Side-chain variants of a minibinder against an MD-2-related lipid-recognition protein

The target was the MD-2-related lipid-recognition domain-containing protein from Calyptratae.

Target sequence: MVSKFHLFLGIWLLQIFVAPIQADGEKKKLKIVLDKLEKEIDAEHLVKTELKFEKAEGDDEVKINGVVDQLVDFDDNYKITFDISHSDEQDGEYKTVLSTPQKGICEVMQTHYKKFFYESLKEHCNAPDPDVCPVTKEKYEVKDYPLDSSKFQNYLRPGFYRVVATVLHNEEEVLKYRVESHTEEEA

Starting binder sequence: SSSGRGSLLSDEEFEELREAMEELLEEKFGDDISEDDLFQAEFSANLLYMFAESLDEAIDMLRRVIDRL

Computed backbone of the complex, before any changes:
């Protein structure tokens, strides 16, 4: 099961790959193809996660299903950061593109989550109120939350991407997920 | 006026971020920038548009990215 911010974390990871990049007059666009979602660290005394994404055959739409069991309240002593890396080749060396600063979970809930995710997520989940801090312990269930990347047609550097999201508490990693993806040309 | 963007910055702030990118690249490389370094800077600016909470934060992080090129 995933906490409110762990559900948010998974969604935010995927949003990085679908966020718009300003296109400047080009006719050909790249799309993001999600390859895998892997949990690297889960501090199960704080939160238990069981998230998966499903893609129907012949459908580019990814849906998130799962359960989040948050075992403690989360305040801004929980920090989140992202590391984005790229490789020209699937088995090549990945080079860092960007590492974000650490930000408090409530801070992120009140900004990006509130603006971009809350309204859509609450139709698929008992989604947390973005203005409530600390984020209360609760069991969250996500049903068929869509990840439709077709809205965000961007110019990207071709190749392979890793996005690693890390949650820290008292400077110790308590949750870490990796999303792997690649670009393809749209027909 | 929403275009489906995932950003806290306005369109005007994004244009200011891109102007800062061009100034930083000109300062470091002049007219002698590699295609790979240009792609890195532009991709990083787009990510900062999405993740930054303010223009000042975005510019500070972009400067650090370009300094490492």
């Amino acid at each position: 099961m995933v906490s409110k911010f762990h559900l948010f974390l998974g969604i935010w990871l995927l949003q990085i790959f679908v966020a718009p990049i300003q296109a400047d007059g080009e006719k050909k666009k790249l799309k993001i193809v999600l390859d895998k979602l892997e949990k690297e660290i889960d501090a199960e005394h704080l939160v238990k996660t069981e998230l998966k994404f499903e893609k129907a055959e012949g459908d580019d739409e990814v849906k998130i299903n799962g359960v989040v069991d948050q075992l403690v309240d989360f305040d801004d002593n929980y920090k989140i950061t992202f590391d984005i890396s790229h490789s020209d080749e699937q088995d090549g060396e990945y080079k860092t593109v960007l590492s974000t600063p650490q930000k408090g979970i409530c801070e992120v809930m009140q900004t990006h989550y509130k603006k971009f995710f809350y309204e859509s997520l609450k139709e698929h989940c008992n989604a947390p109120d973005p203005d409530v801090c600390p984020v209360t312990k609760e069991k969250y269930e996500v049903k068929d939350y869509p990840l439709d990347s077709s809205k965000f047609q961007n110019y990207l550097r071709p190749g392979f991407y890793r996005v690693v999201a890390t949650v820290l508490h008292n400077e110790e990693e308590v949750l870490k997920y990796r999303v792997e993806s690649h670009t393809e040309e749209e027909a | 006026s929403s275009s489906g963007r995932g950003s806290l910055l306005s369109d005007e702030e994004f244009e200011e971020l891109r102007e800062a990118m061009e100034e930083l690249l000109e300062e470091k490389f002049g007219d002698d920038i590699s295609e790979d370094d240009l792609f890195q800077a532009e991709f990083s600016a787009n990510l900062l548009y999405m993740f930054a909470e303010s223009l000042d934060e975005a510019i500070d992080m972009l400067r650090r990215v370009i300094d490492r090129l």

All structures and effects on binding were computed, and none was tested experimentally.

1. R5S replaced a binder loop arginine that rested on target Pro20. The swap likely left complex formation unaffected. Ser5 only grazed target Lys115 and Phe116, suggesting that the proline contact was dispensable. The starting design remained the parent sequence.

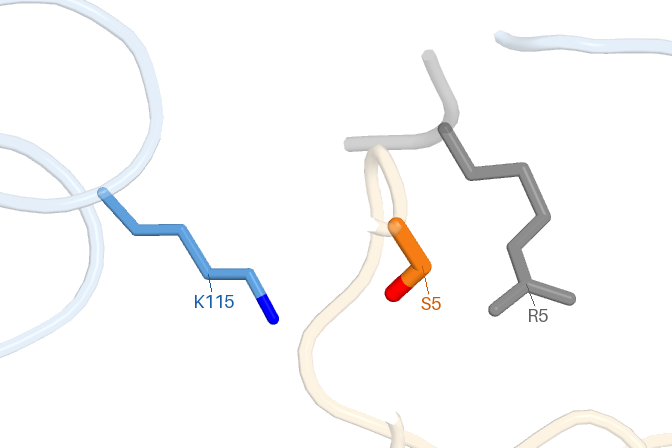
R5S near target Lys115, with the old side chain gray, the new one orange and the target's residues blue. In every panel, a dashed line is a polar contact in that particular model; the discussion ignores those that don't recur across predictions.

2. D36E lengthened a residue in binder helix 2 that just reached target Arg157. It made no appreciable difference to predicted complex formation and was not kept. Glu36 formed a salt bridge with Arg157, a gain perhaps offset by immobilizing a longer side chain.

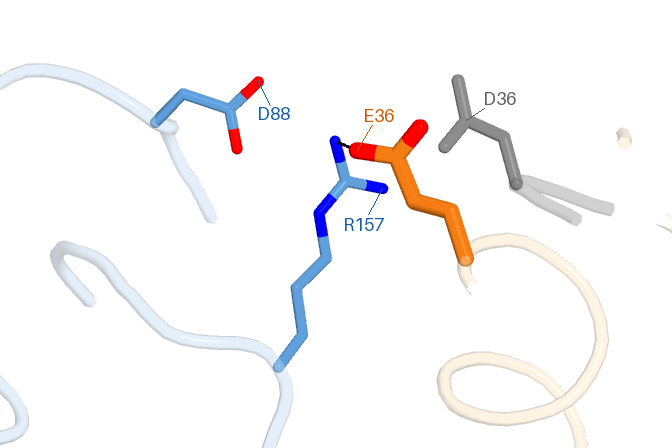
D36E with target Asp88 and Arg157.

3. G4A altered a binder loop glycine with no persistent target contact. With this swap, modeled affinity held steady, and the parent sequence stood. Ala4 also found no lasting partner, and new contacts elsewhere brought no evident benefit.

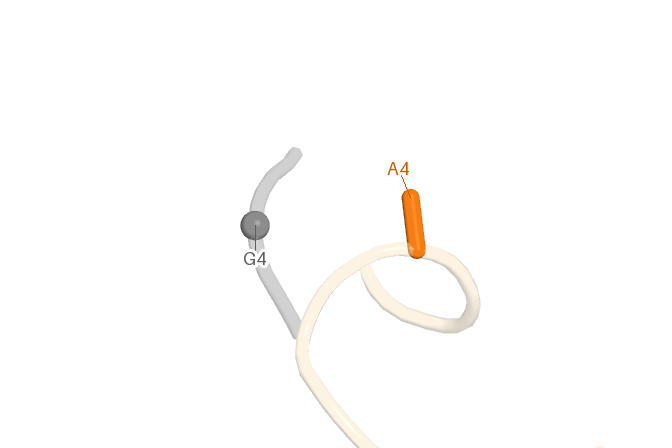
G4A, with no target residue close enough to be drawn.

4. F51I removed a helix 2 ring that lay against target Trp12, Ile16, Phe82 and Thr100. The variant's predicted affinity stayed level, and Phe51 was retained. In a shifted pose, Ile51 met target Leu98 and His112, keeping the backbone hydrogen bond to the latter. New contacts elsewhere, with target Tyr155 and Arg157, may have compensated.

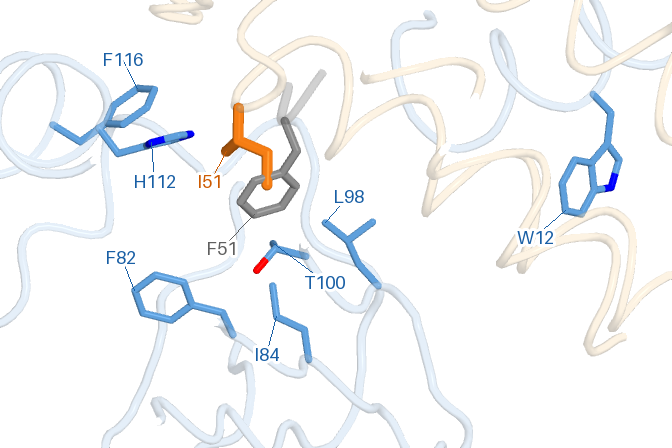
F51I among target Trp12, Phe82, Leu98, Thr100 and His112.

5. R5D reversed the charge of the binder residue touching target Pro20. Introducing it left computed affinity essentially unchanged, and it was set aside. Asp5 merely brushed target Lys115, again implying that this position mattered little.

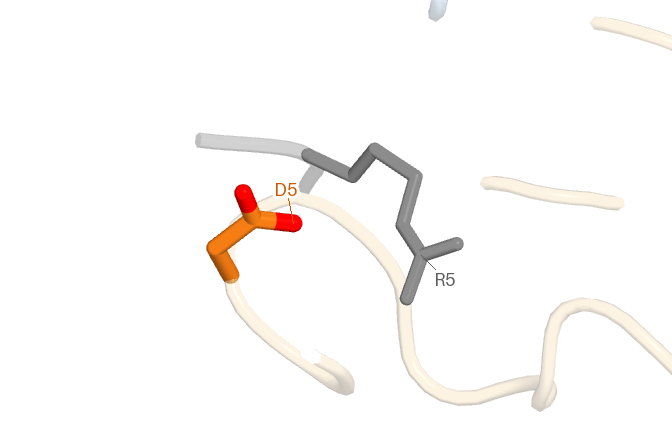
R5D, with no target residue within drawing range.

6. S44Q/M61L changed binder Ser44, hydrogen-bonded to the backbone of target Val97, and Met61 in helix 3, which contacted target Thr100 and Pro101. The predicted verdict was neutral, and neither swap was kept. Gln44 preserved the hydrogen bond and packed against Val97, while Leu61 retained Pro101, so the essential contacts probably survived.

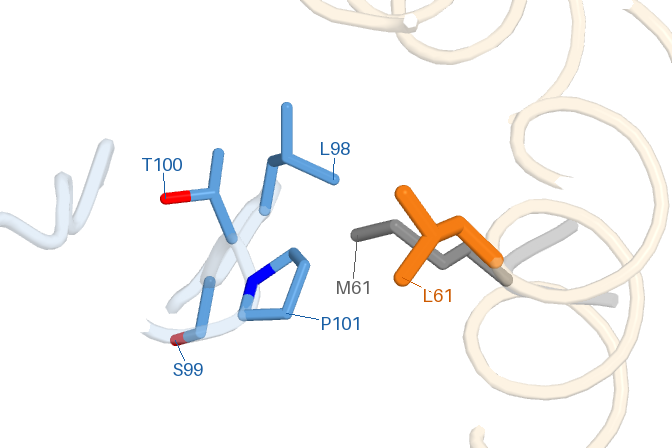
M61L beside target Leu98, Ser99, Thr100 and Pro101.

7. E35M/F43N altered two helix 2 residues: Glu35, without a stable partner, and Phe43, nestled against target Ile21, Val97, Leu156 and Tyr161. The pair likely favored complex formation by a large margin, and this design became the parent sequence. The pose shifted, and Asn43 hydrogen-bonded to target Tyr161 and the Arg157 backbone, while binder Leu47 traded target Leu98 for Val97 and Leu156. Met35 made no lasting contact. A compact amide may suit this polar site, although neither swap was tested alone.

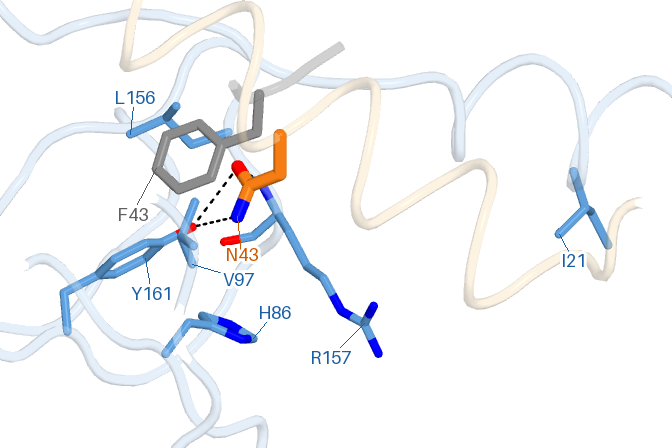
F43N among target Ile21, Val97, Leu156, Arg157 and Tyr161.

8. S7Y/E53Y replaced binder loop residues Ser7, which skimmed target Lys115 and Phe116, and Glu53, which formed a salt bridge with target Lys103 beside Glu107 and Thr111. The predicted consequence was a large loss, and both swaps were dropped. Tyr7 made a backbone hydrogen bond to Lys115, and Tyr53 hydrogen-bonded to Thr111. These apparently could not replace the salt bridge and the lost packing of binder Phe51 against target Phe82 and Thr100.

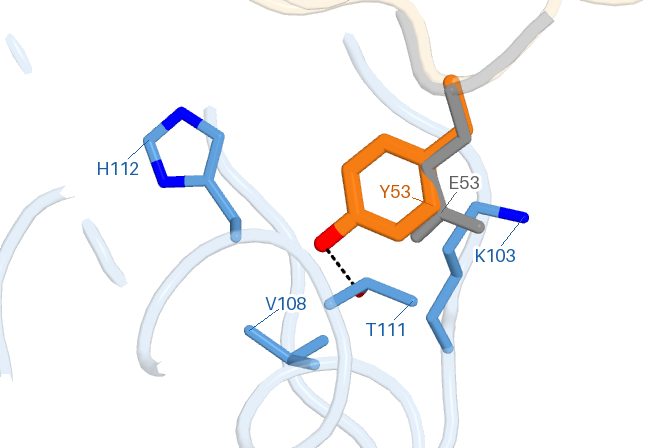
E53Y with target Lys103, Val108, Thr111 and His112.

9. Q40D/F51L changed binder Gln40, at the fringe of target Lys95 and Arg157, and Phe51, seated on target Phe82, Ile84, Leu98 and Thr100. With both introduced, modeled affinity fell sharply, and the parent sequence stood. In a shifted pose, Asp40 paired with Arg157 while binder Asp36 and Asn43 lost their bonds to it, and Leu51 retained only Leu98 of that patch. Either disruption could have been responsible.

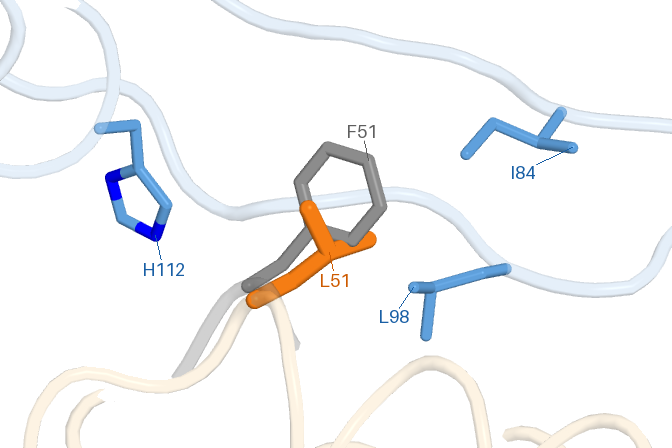
F51L with target Ile84, Leu98 and His112.

10. N43E/S44L replaced the binder residues hydrogen-bonded to target Tyr161 and the backbones of Arg157 and Val97. Predicted affinity declined for this variant, which was discarded. Glu43 kept the Tyr161 bond and formed a salt bridge with Arg157 as binder Asp36 lost its own, while Leu44 scarcely reached target Val97 and Leu98. Neither new side chain can donate a hydrogen bond to the backbone, a plausible cause.

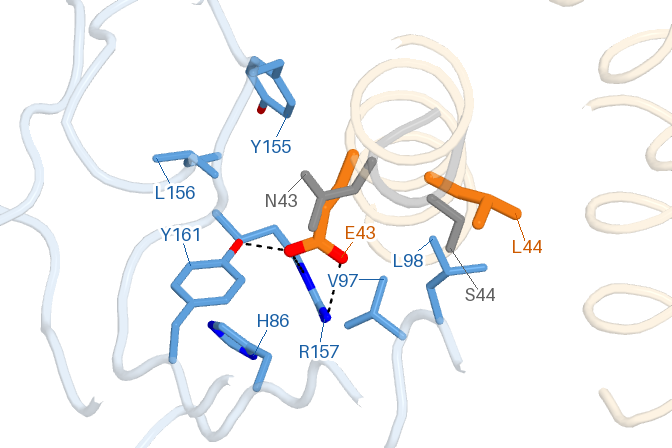
N43E/S44L with target Val97, Leu98, Arg157 and Tyr161.

11. N46F/E53V changed binder Asn46, which touched target Asn154 and hydrogen-bonded to the Tyr155 backbone, and Glu53, the partner of target Lys103. Introducing them decreased computed affinity, and neither was retained. As the pose moved, Phe46 lay against target Tyr155 and Leu156, and Val53 against Thr111. The nonpolar packing seemingly did not repay the lost hydrogen bond and salt bridge.

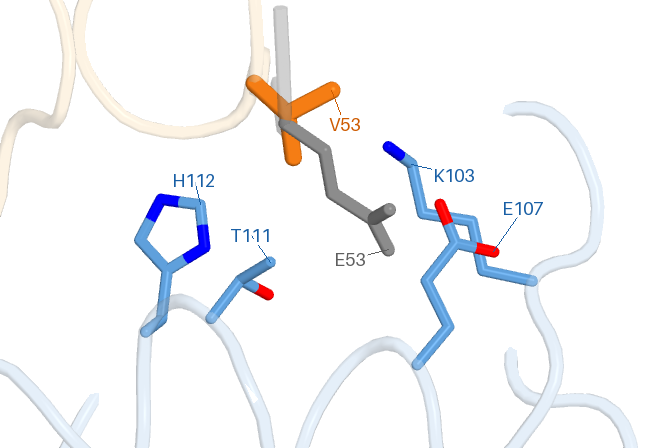
E53V with target Lys103, Glu107, Thr111 and His112.

12. Q40D/M50I altered binder Gln40, loosely touching target Lys95 and Arg157, and Met50, which contacted target Phe152 and made a backbone hydrogen bond to His112. The predicted verdict was a large loss, leaving the parent sequence in place. Asp40 formed salt bridges with both basic residues and Ile50 kept the methionine's contacts, although the pose shifted and binder Ser44 lost its packing against target Val97. These contacts did not readily explain so large a drop.

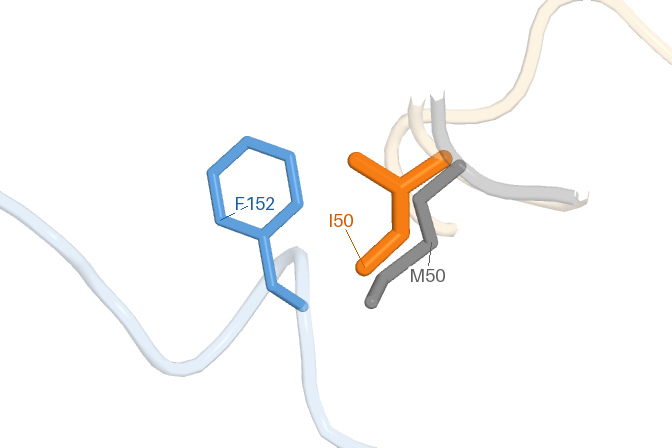
M50I beside target Phe152.

13. M50N placed a short amide where the binder's methionine met target Phe152. It likely disfavored complex formation strongly and was not kept. The complex could not be modeled reliably, so the loss of nonpolar packing was only a possible explanation.

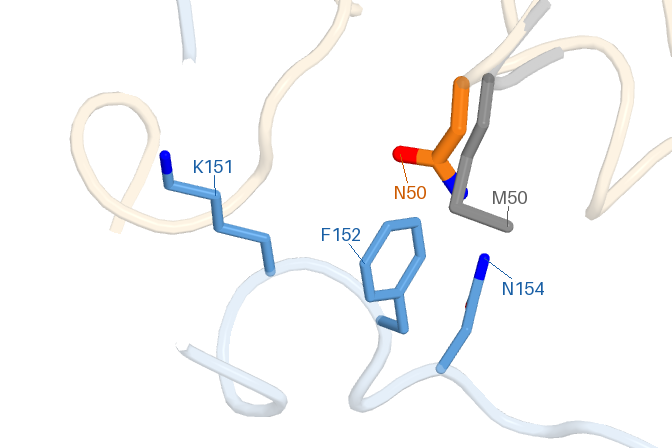
M50N laid onto the parent's pose, with target Lys151, Phe152 and Asn154.

14. L48S shortened a helix 2 residue that leaned on target Leu98. The predicted consequence for complex formation was a large gain, and this design became the parent sequence. Ser48 hardly touched Leu98, but in the shifted pose binder Leu47 took up that contact, and binder Gln40 hydrogen-bonded to target His86 and lay against Arg157. Removing bulk may have let the helix seat more favorably.

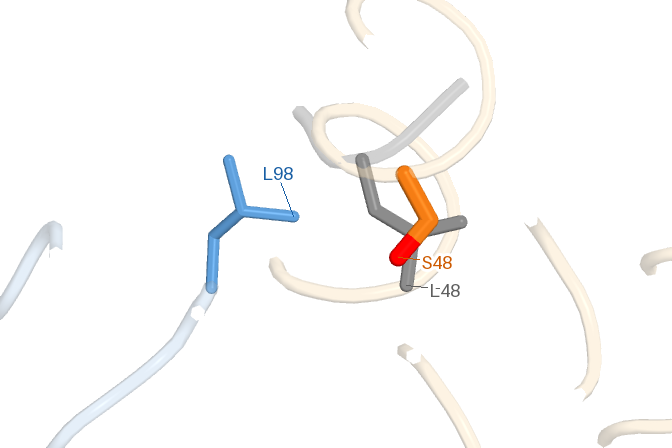
L48S beside target Leu98.

15. E57F replaced a helix 3 glutamate that rested on target Pro101 and formed a salt bridge with Lys103. With this swap, expected affinity fell steeply, and Glu57 was retained. No dependable pose emerged, but removing the charge opposite Lys103 was a plausible cause.

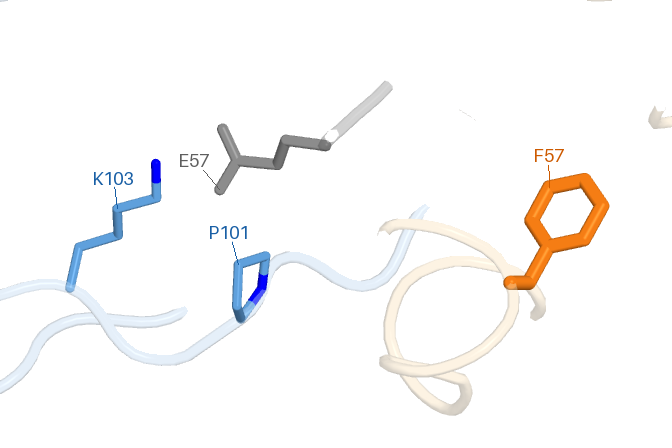
E57F laid onto the parent's pose, with target Pro101 and Lys103.

16. E57Y put tyrosine in place of the same partner of target Pro101 and Lys103. Predicted affinity declined greatly, and the swap was rejected. The pose was again uncertain, and a hydroxyl-bearing ring was apparently no substitute for the carboxylate.

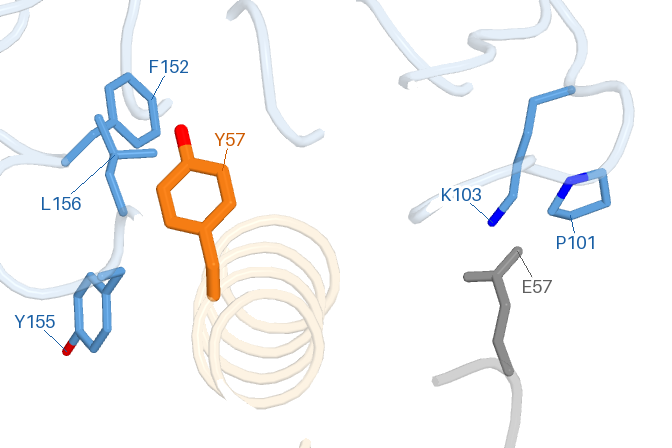
E57Y laid onto the parent's pose, with target Pro101, Lys103, Phe152, Tyr155 and Leu156.

The best design overall carried E35M/F43N/L48S. It had a confidently modeled interface and was predicted to bind far better than the start.

Final binder sequence: SSSGRGSLLSDEEFEELREAMEELLEEKFGDDISMDDLFQAENSANLSYMFAESLDEAIDMLRRVIDRL

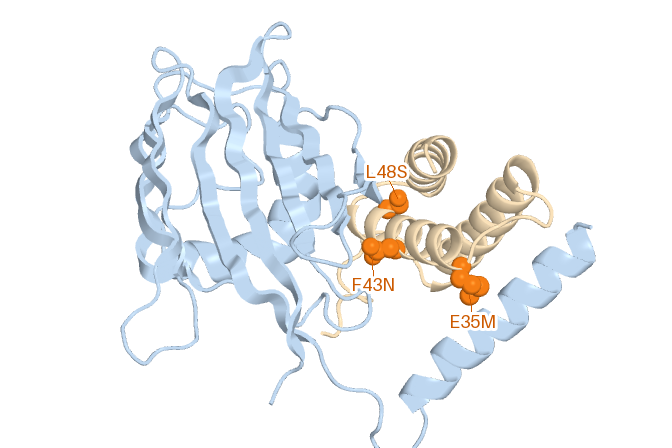
The final complex, with the target pale blue, the binder pale orange and the side chains differing from the start as orange spheres.

The predictions favored a nonpolar center, with binder Leu47, Phe51, Met61 and Val65 covering target Phe82, Ile84, Val97, Leu98, Thr100 and Pro101. Around it they favored neutral hydrogen-bonding side chains: binder Gln40, Asn43 and Ser44, facing target His86, Tyr161 and the Val97 backbone, respectively. Acids completed the interface, with binder Asp36 opposite target Lys95 and Arg157, and binder Glu53 and Glu57 opposite target Lys103. A small serine was preferred at binder position 48 and methionine at 50, whereas positions 4 and 5 were indifferent to the swaps tried.

The clearest changes to avoid in the binder were aromatic rings at 57 and asparagine at 50. Aspartate at 40 and removal of the acid at 53 were also disfavored, though both were seen only alongside other swaps. An added salt bridge or a larger nonpolar side chain did not by itself ensure tighter predicted binding.